Substitutions in a minibinder against dihydrofolate reductase

The target is dihydrofolate reductase from Hyphomicrobiales.

Target sequence: MSTLPLVAVVATAANGVIGHVGGMPWSVPSDLKRYRALTMGKPMIMGRRTLESIGRVLPGRDTIVLTRASALPFEGAILAKSPDEAVALAARAADRRGANEIVIAGGAEIYRAFLSRTTRVERTVIEAEPPGDAFFPDLAAAGFRLVAEENGAADPRDSAPTRYERWERASSPR

Starting binder, 81 residues: NDEAEREERRAKFRDYLKDELDKFIKKAKNDEDRKFFERIKRFLMRGKRAALRKAADELLEKYTSEEALDLYEDIIFYLPQ

In silico complex, binder last:
């Protein structure tokens, strides 16, 4: 059986610092509609801290949390103790929903854990260089190539301008 | 310092939410809907975070449109944990 593609959805600063809502040195409310469009109807794999930052399981998307914890205080969260278990649970959820891909939704540890299995990255670049100690991997060095980019919404309520990028893994899987 | 920058970013996000809520108020089909969205806007502008969170849950109970789901999630991502 073919494995569904794993697609990372991420916002990073221009210097590679990774963002998530509530703890990041930026705020880009205009990007939330894009986040919803990219994730709706699909299973998501994320870390515990990312779910805690959101504060609840979002409707319309299964939330698989890669964690060693035996329980979390979030109704509807699906726990996985290994990357392979997370993908298996996500694949079952995708089949039930009729979804064609699995979303990797962060944070930094989760993006790194799945990078070798990720085939596409939908990246919002925030045009800022804040300090930070968590970074998204260098996609070109990891074997991805930029296949599309466009300007973001240019909303003045964003803390900085944004750009949208699509990266795809170069054609030969390992 | 970092706290001042965080407050500025939150103020801009609040302004984004305020503008989205004003669209719902303007397009409201009846007085009950208008009053509901006006109440959410008052909670937002007065910093009533628990009341705002409860109102977001009520939003999904009352409405099923894509636009209502967008507003719900904007509120959820705005609210601190």
């Amino acid at each position: 059986m073919s494995t569904l593609p794993l697609v990372a959805v991420v916002a990073t600063a221009a210097n590679g610092v990774i963002g998530h809502v509530g703890g990041m040195p930026w705020s880009v409310p205009s990007d939330l509609k894009r986040y919803r469009a990219l994730t709706m109807g699909k299973p998501m794999i994320m870390g515990r801290r990312t779910l805690e930052s959101i504060g609840r399981v979002l409707p319309g998307r299964d939330t698989i949390v890669l964690t060693r914890a035996s329980a979390l205080p979030f109704e509807g969260a699906i726990l996985a103790k290994s990357p392979d278990e997370a993908v298996a649970l996500a694949a079952r959820a995708a089949d039930r929903r009729g979804a064609n891909e699995i979303v990797i939704a962060g944070g930094a540890e989760i993006y790194r854990a799945f990078l070798s299995r990720t085939t596409r990255v939908e990246r919002t670049v925030i045009e800022a260089e804040p300090p930070g100690d968590a970074f998204f991997p260098d996609l070109a060095a990891a074997g991805f190539r930029l296949v599309a980019e466009e300007n973001g919404a240019a909303d003045p309520r964003d803390s900085a301008p944004t750009r949208y990028e699509r990266w795809e893994r170069a054609s030969s899987p390992r | 310092n970092d706290e001042a920058e965080r407050e500025e970013r939150r103020a801009k996000f609040r302004d984004y939410l305020k503008d989205e809520l004003d669209k719902f108020i303007k397009k409201a089909k009846n007085d009950e809907d208008r009053k509901f969205f006006e109440r959410i806007k008052r909670f937002l502008m007065r910093g009533k975070r628990a009341a705002l969170r409860k109102a977001a849950d009520e939003l999904l109970e009352k409405y099923t449109s894509e636009e209502a789901l967008d507003l719900y999630e904007d509120i959820i991502f705005y609210l601190p944990q």

Every structure and every change in binding described here is computed, and none has been measured.

The first variant changes L to A at position 71, in the binder's fourth helix, where the leucine has no steady contact with the target. The binder with A71 is predicted to match the starting design. The alanine makes no steady contact either, which probably explains the tolerance. The substitution is not kept.

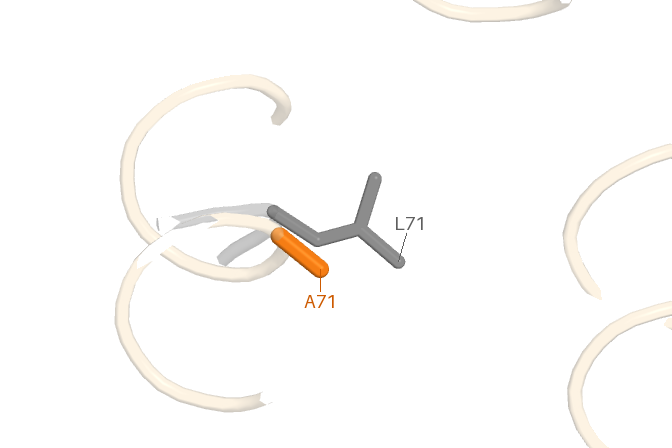
L to A at position 71 has no target residue near enough to draw; close-ups show old side chains in gray, new ones in orange and target residues in blue. These views use one predicted model apiece and draw its polar contacts as dashes; the discussion ignores those that don't recur across predictions.

Next comes E to W at position 73, in the same helix. The glutamate lies against the target's R36 and L58 and forms a salt bridge with its R61. Judged against the starting design, this variant's predicted hold is far looser. No reliable bound arrangement emerges, but a bulky, uncharged ring plausibly suits this arginine-flanked spot poorly.

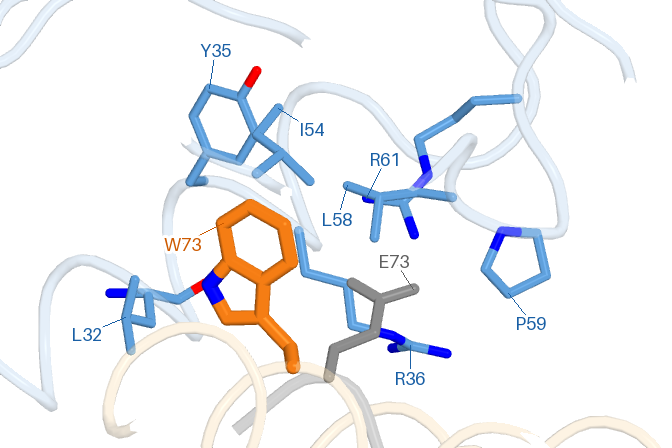
E to W at position 73, with target residues including R36, L58 and R61.

In the first helix, K to F at position 12 replaces a lysine that rests against the target's R157. Under this substitution, the interface is expected to become weaker. F12 touches the target's R157 and S159, but binder R9 loses target S159, and binder Y16 loses target S30 and D155. The ring may displace its neighbors, outweighing a new salt bridge from binder E20 to R157.

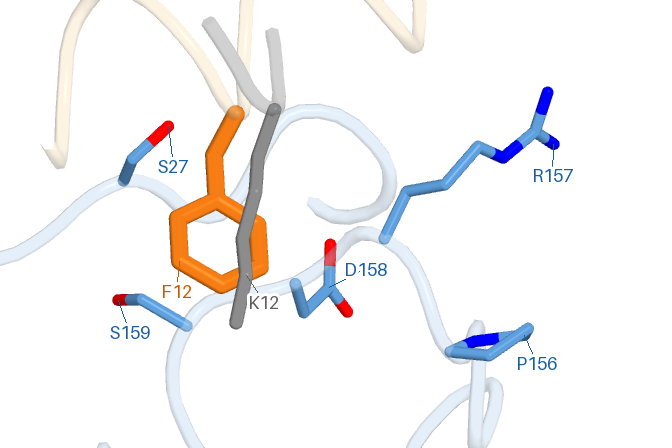
K to F at position 12, with target residues including R157 and S159.

Another variant pairs D to P at position 19 with L to V at position 69. The aspartate, in the first helix, forms a salt bridge with the target's R157, while the leucine, in the fourth, touches the target's M40 and P59. Built from the starting design, this variant is predicted to be much the weaker binder. Its placement is too uncertain to read contacts from. Proline removes the charge and tends to disrupt helices, though the valine may share the blame.

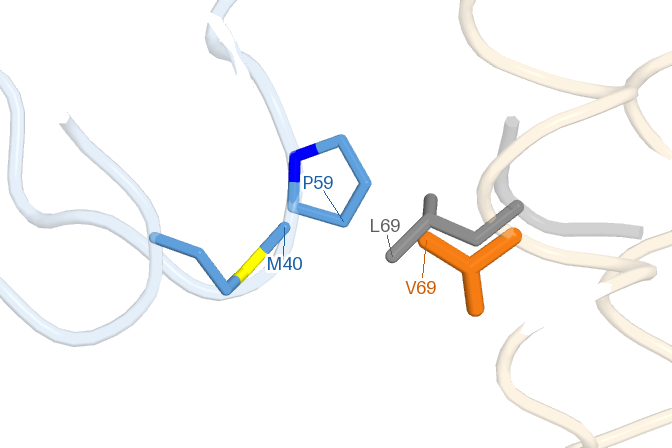
L to V at position 69, with target residues M40 and P59.

R to E at position 9 comes with R to L at position 53. R9, in the first helix, lies along the target's P25, W26, S27 and S159 and hydrogen-bonds to the backbone of its M24. R53, in the third, sits near the like-charged target R56. The binder with both substitutions is computed to underperform the starting design. L53 now nestles against R56, and E9 hydrogen-bonds to S27 and S159 but loses M24 and P25. Lost loop coverage may outweigh the relieved repulsion, although the effects cannot be separated.

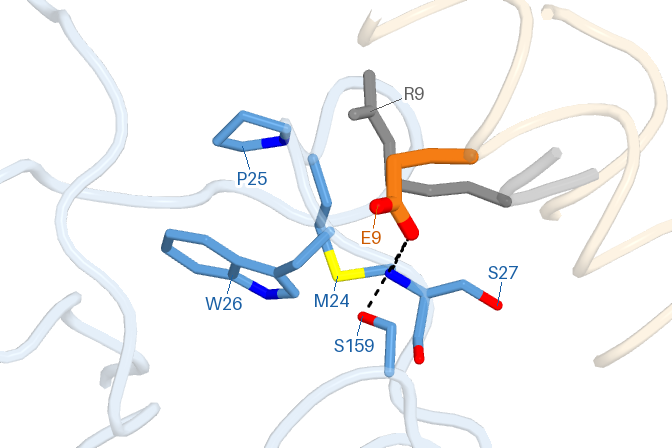
R to E at position 9, with target residues M24, P25, W26, S27 and S159.

D to I at position 19 is combined with L to M at position 60. The aspartate pairs with the target's R157, and the leucine, in the third helix, only grazes the target's P59. Compared with the starting design, the modelled hold is much looser. I19 hardly reaches R157, M60 has no steady partner, and binder K12 and Y16 lose contacts. The missing salt bridge is a likely cause, but is not isolated here.

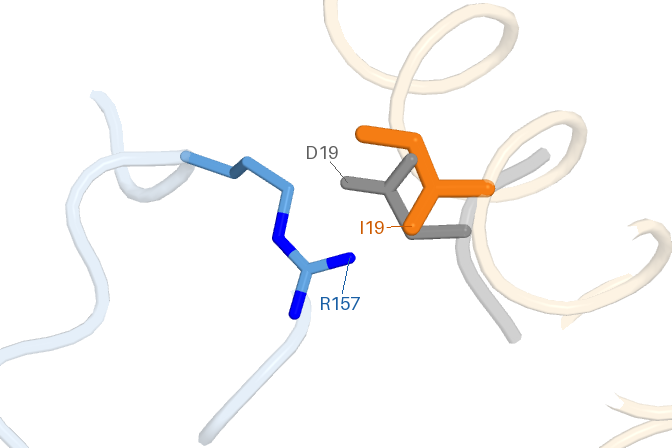
D to I at position 19, with target residue R157.

F to L at position 13 alters a first-helix ring that sits against the target's P29 and L32. With this substitution, the interface is predicted to weaken greatly. L13 keeps P29 but misses L32, and binder R9, K12 and Y16 all lose contacts. The larger ring appears to span a hydrophobic patch and seat the helix.

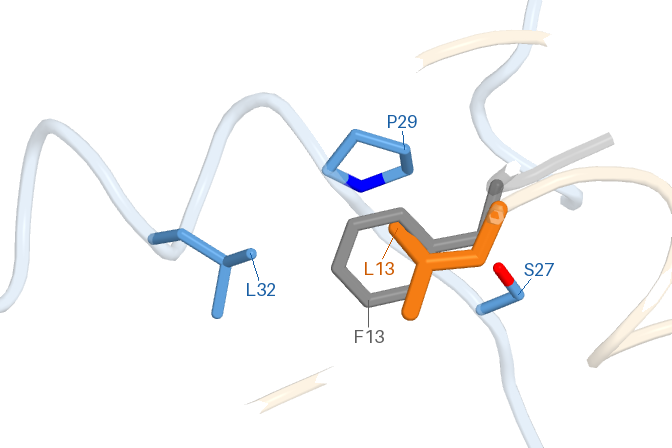
F to L at position 13, with target residues S27, P29 and L32.

In the fourth helix, I to L at position 76 accompanies F to L at position 77. I76 leans on the target's R56, and F77 fits among its L32, Y35, I54 and L58. This variant is expected to bind far more weakly than the starting design. It settles into no dependable position. Leucine may underfill the ring's hydrophobic pocket, though either substitution could contribute.

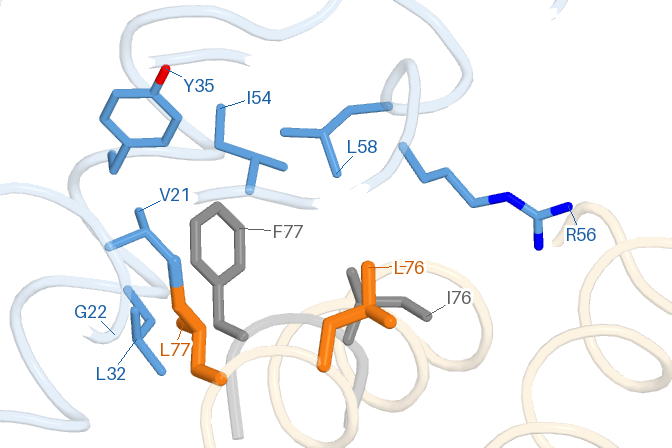
I to L at position 76 and F to L at position 77, with target residues including L32, Y35, I54, R56 and L58.

D to S at position 15 and D to T at position 19 replace first-helix aspartates that touch the target's R157, the latter through a salt bridge. The resulting binder is predicted to fall short of the starting design. S15 only brushes R157, while T19 touches it and forms a hydrogen bond. Neutral hydroxyls probably replace the lost negative charge only in part.

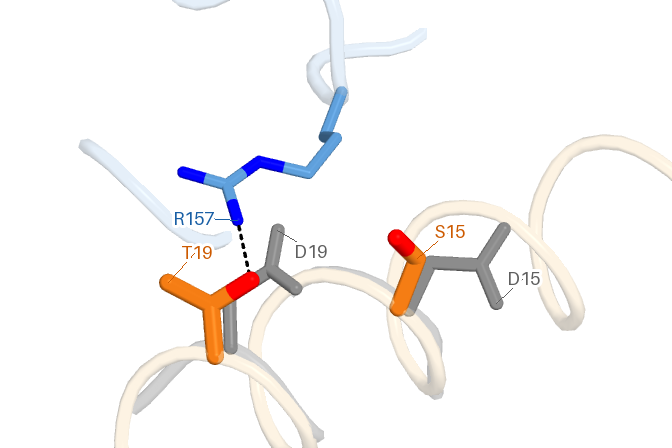
D to S at position 15 and D to T at position 19, with target residue R157.

D to Q at position 19 changes the salt-bridge partner of the target's R157 on its own. Against the starting design, the computed hold is far looser. Q19 hydrogen-bonds to R157, and binder E20 takes up a salt bridge with it, but binder K23 now lies near that like charge, and binder R9, K12 and Y16 lose contacts. Every replacement of D19 accompanies a predicted loss, suggesting that a short acid here positions the arginine.

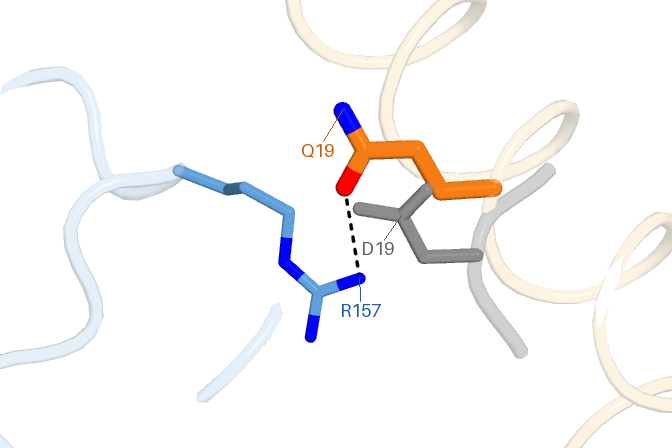
D to Q at position 19, with target residue R157.

D to G at position 70 removes a fourth-helix side chain that lies against the target's R36 and forms a salt bridge with it. Under this substitution, the interface is predicted to become stronger. G70 scarcely touches R36, but binder D74 gains target L32 and binder I76 gains target I54, while binder Y16 and Q81 lose some contact. The helix may settle closer to the hydrophobic patch, with D74 still pairing with R36. This variant becomes the best design so far, and G70 is carried forward.

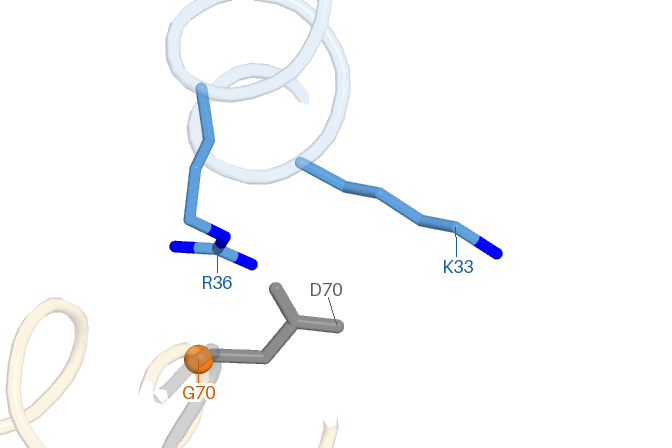
D to G at position 70, with target residues K33 and R36.

In the third helix, D to Q at position 57 replaces the salt-bridge partner of the target's R56. This variant is modelled as a much weaker binder than the best design so far. Q57 hydrogen-bonds to R56, but the hydrophobic contacts recently gained by binder D74 and I76 vanish. The charge probably matters, particularly with the binder's positive R53 nearby.

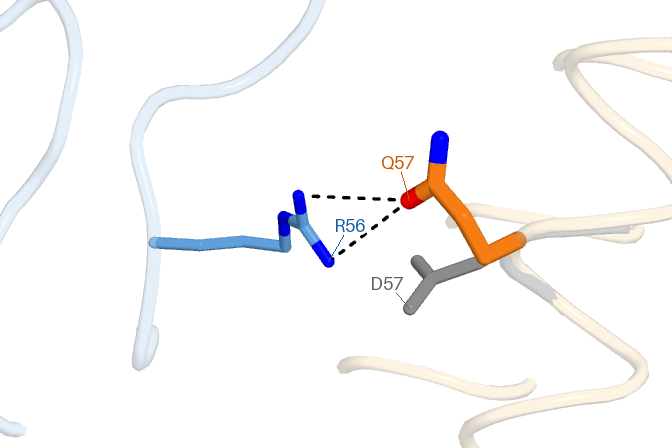
D to Q at position 57, with target residue R56.

L to Q at position 69 puts a polar side chain where leucine touches the target's M40 and P59. The binder with Q69 is expected to roughly equal the best design so far. The glutamine loses M40 but stays against P59 and hydrogen-bonds to its backbone, apparently an even trade. L69 is retained.

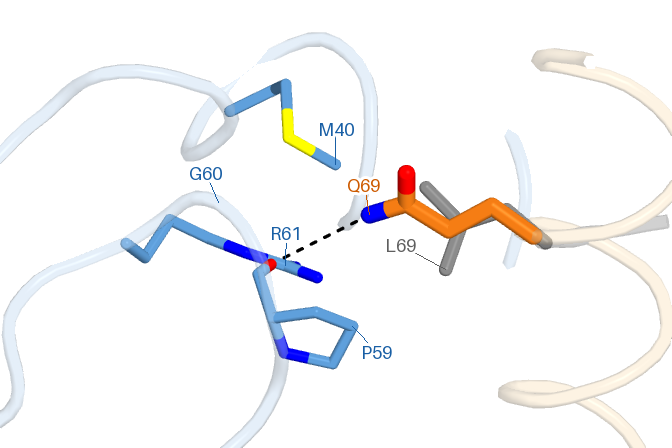
L to Q at position 69, with target residues M40, P59, G60 and R61.

In the first helix, Y to F at position 16 is paired with K to E at position 23. Y16 touches the target's P29 and R157, while K23 has no steady contact. Judged against the best design so far, the predicted hold is firmer. F16 keeps those partners and regains the target's S30 and D155, and E23 makes no steady contact. The ring may fit better without its hydroxyl, and the charge reversal may favor R157 from a distance, so neither can claim sole credit. Both are carried forward.

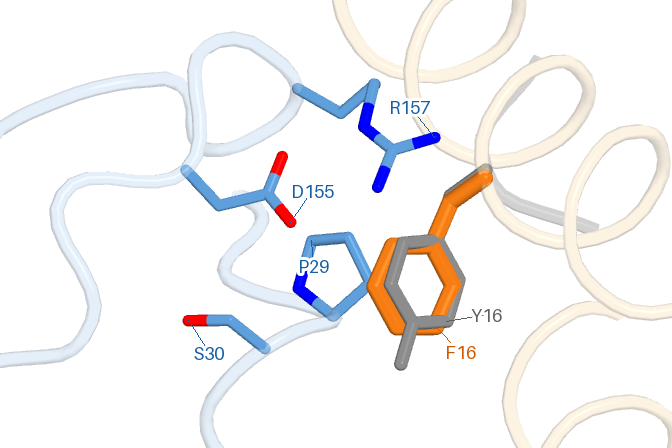
Y to F at position 16, with target residues P29, S30, D155 and R157.

D to Y at position 57 comes with I to F at position 76. D57 forms a salt bridge with the target's R56, and I76 lies against its I54 and R56. Under these substitutions, the computed interface becomes weaker than in the best design so far. F76 adds target G55, but Y57 finds no steady partner, and binder Y72 and E73 lose contacts. The missing charge is again a suspect, though the bulkier F76 may also play a part.

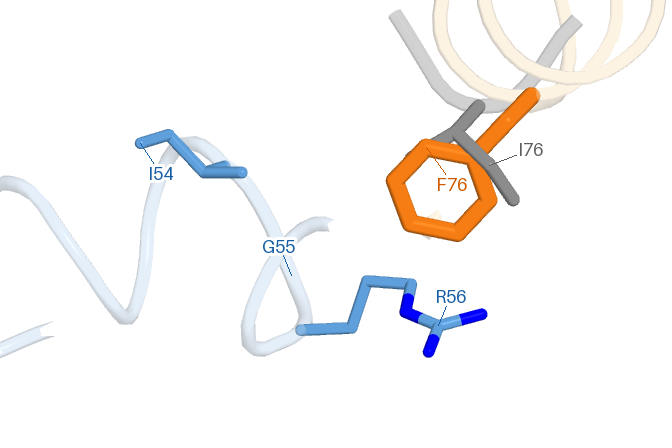
I to F at position 76, with target residues I54, G55 and R56.

E to D at position 73 shortens an acid that now touches the target's R36 and L58 and forms salt bridges with its R36 and R61. Built from the best design so far, this variant is predicted to be neither stronger nor weaker. D73 keeps only the R61 bridge. Considered alongside the tryptophan variant, this suggests that charge and modest size matter more than reach. E73 stays.

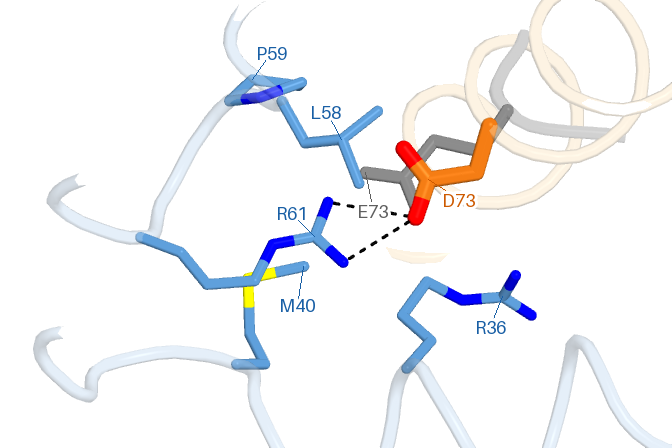
E to D at position 73, with target residues R36, M40, L58, P59 and R61.

The best design overall carries Y to F at position 16, K to E at position 23 and D to G at position 70, and is predicted to bind better than the start.

Final sequence: NDEAEREERRAKFRDFLKDELDEFIKKAKNDEDRKFFERIKRFLMRGKRAALRKAADELLEKYTSEEALGLYEDIIFYLPQ

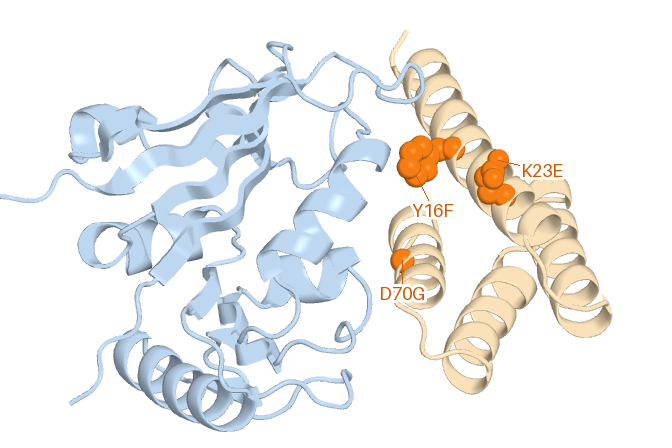
The final complex, with the target in pale blue, the binder in pale orange and the side chains that differ from the start as orange spheres.

The predictions favor a binder that covers this target's hydrophobic surface with aromatic rings and meets its arginines with acids. Binder F13 spans target P29 and L32, binder F16 lies between target P29 and R157, and binder F77, beside I76, fills the pocket of target L32, Y35, I54 and L58. Acids are favored at binder position 19 for target R157, at 57 for R56 and at 73 for R61, where either length serves. Position 70 does better as glycine despite losing a salt bridge, while 69 tolerates glutamine and 71 alanine. The computed results argue against neutralizing the key acids, shrinking F13 or placing large rings at 12 or 73, and, less directly, against shrinking F77 or reversing the charge of R9.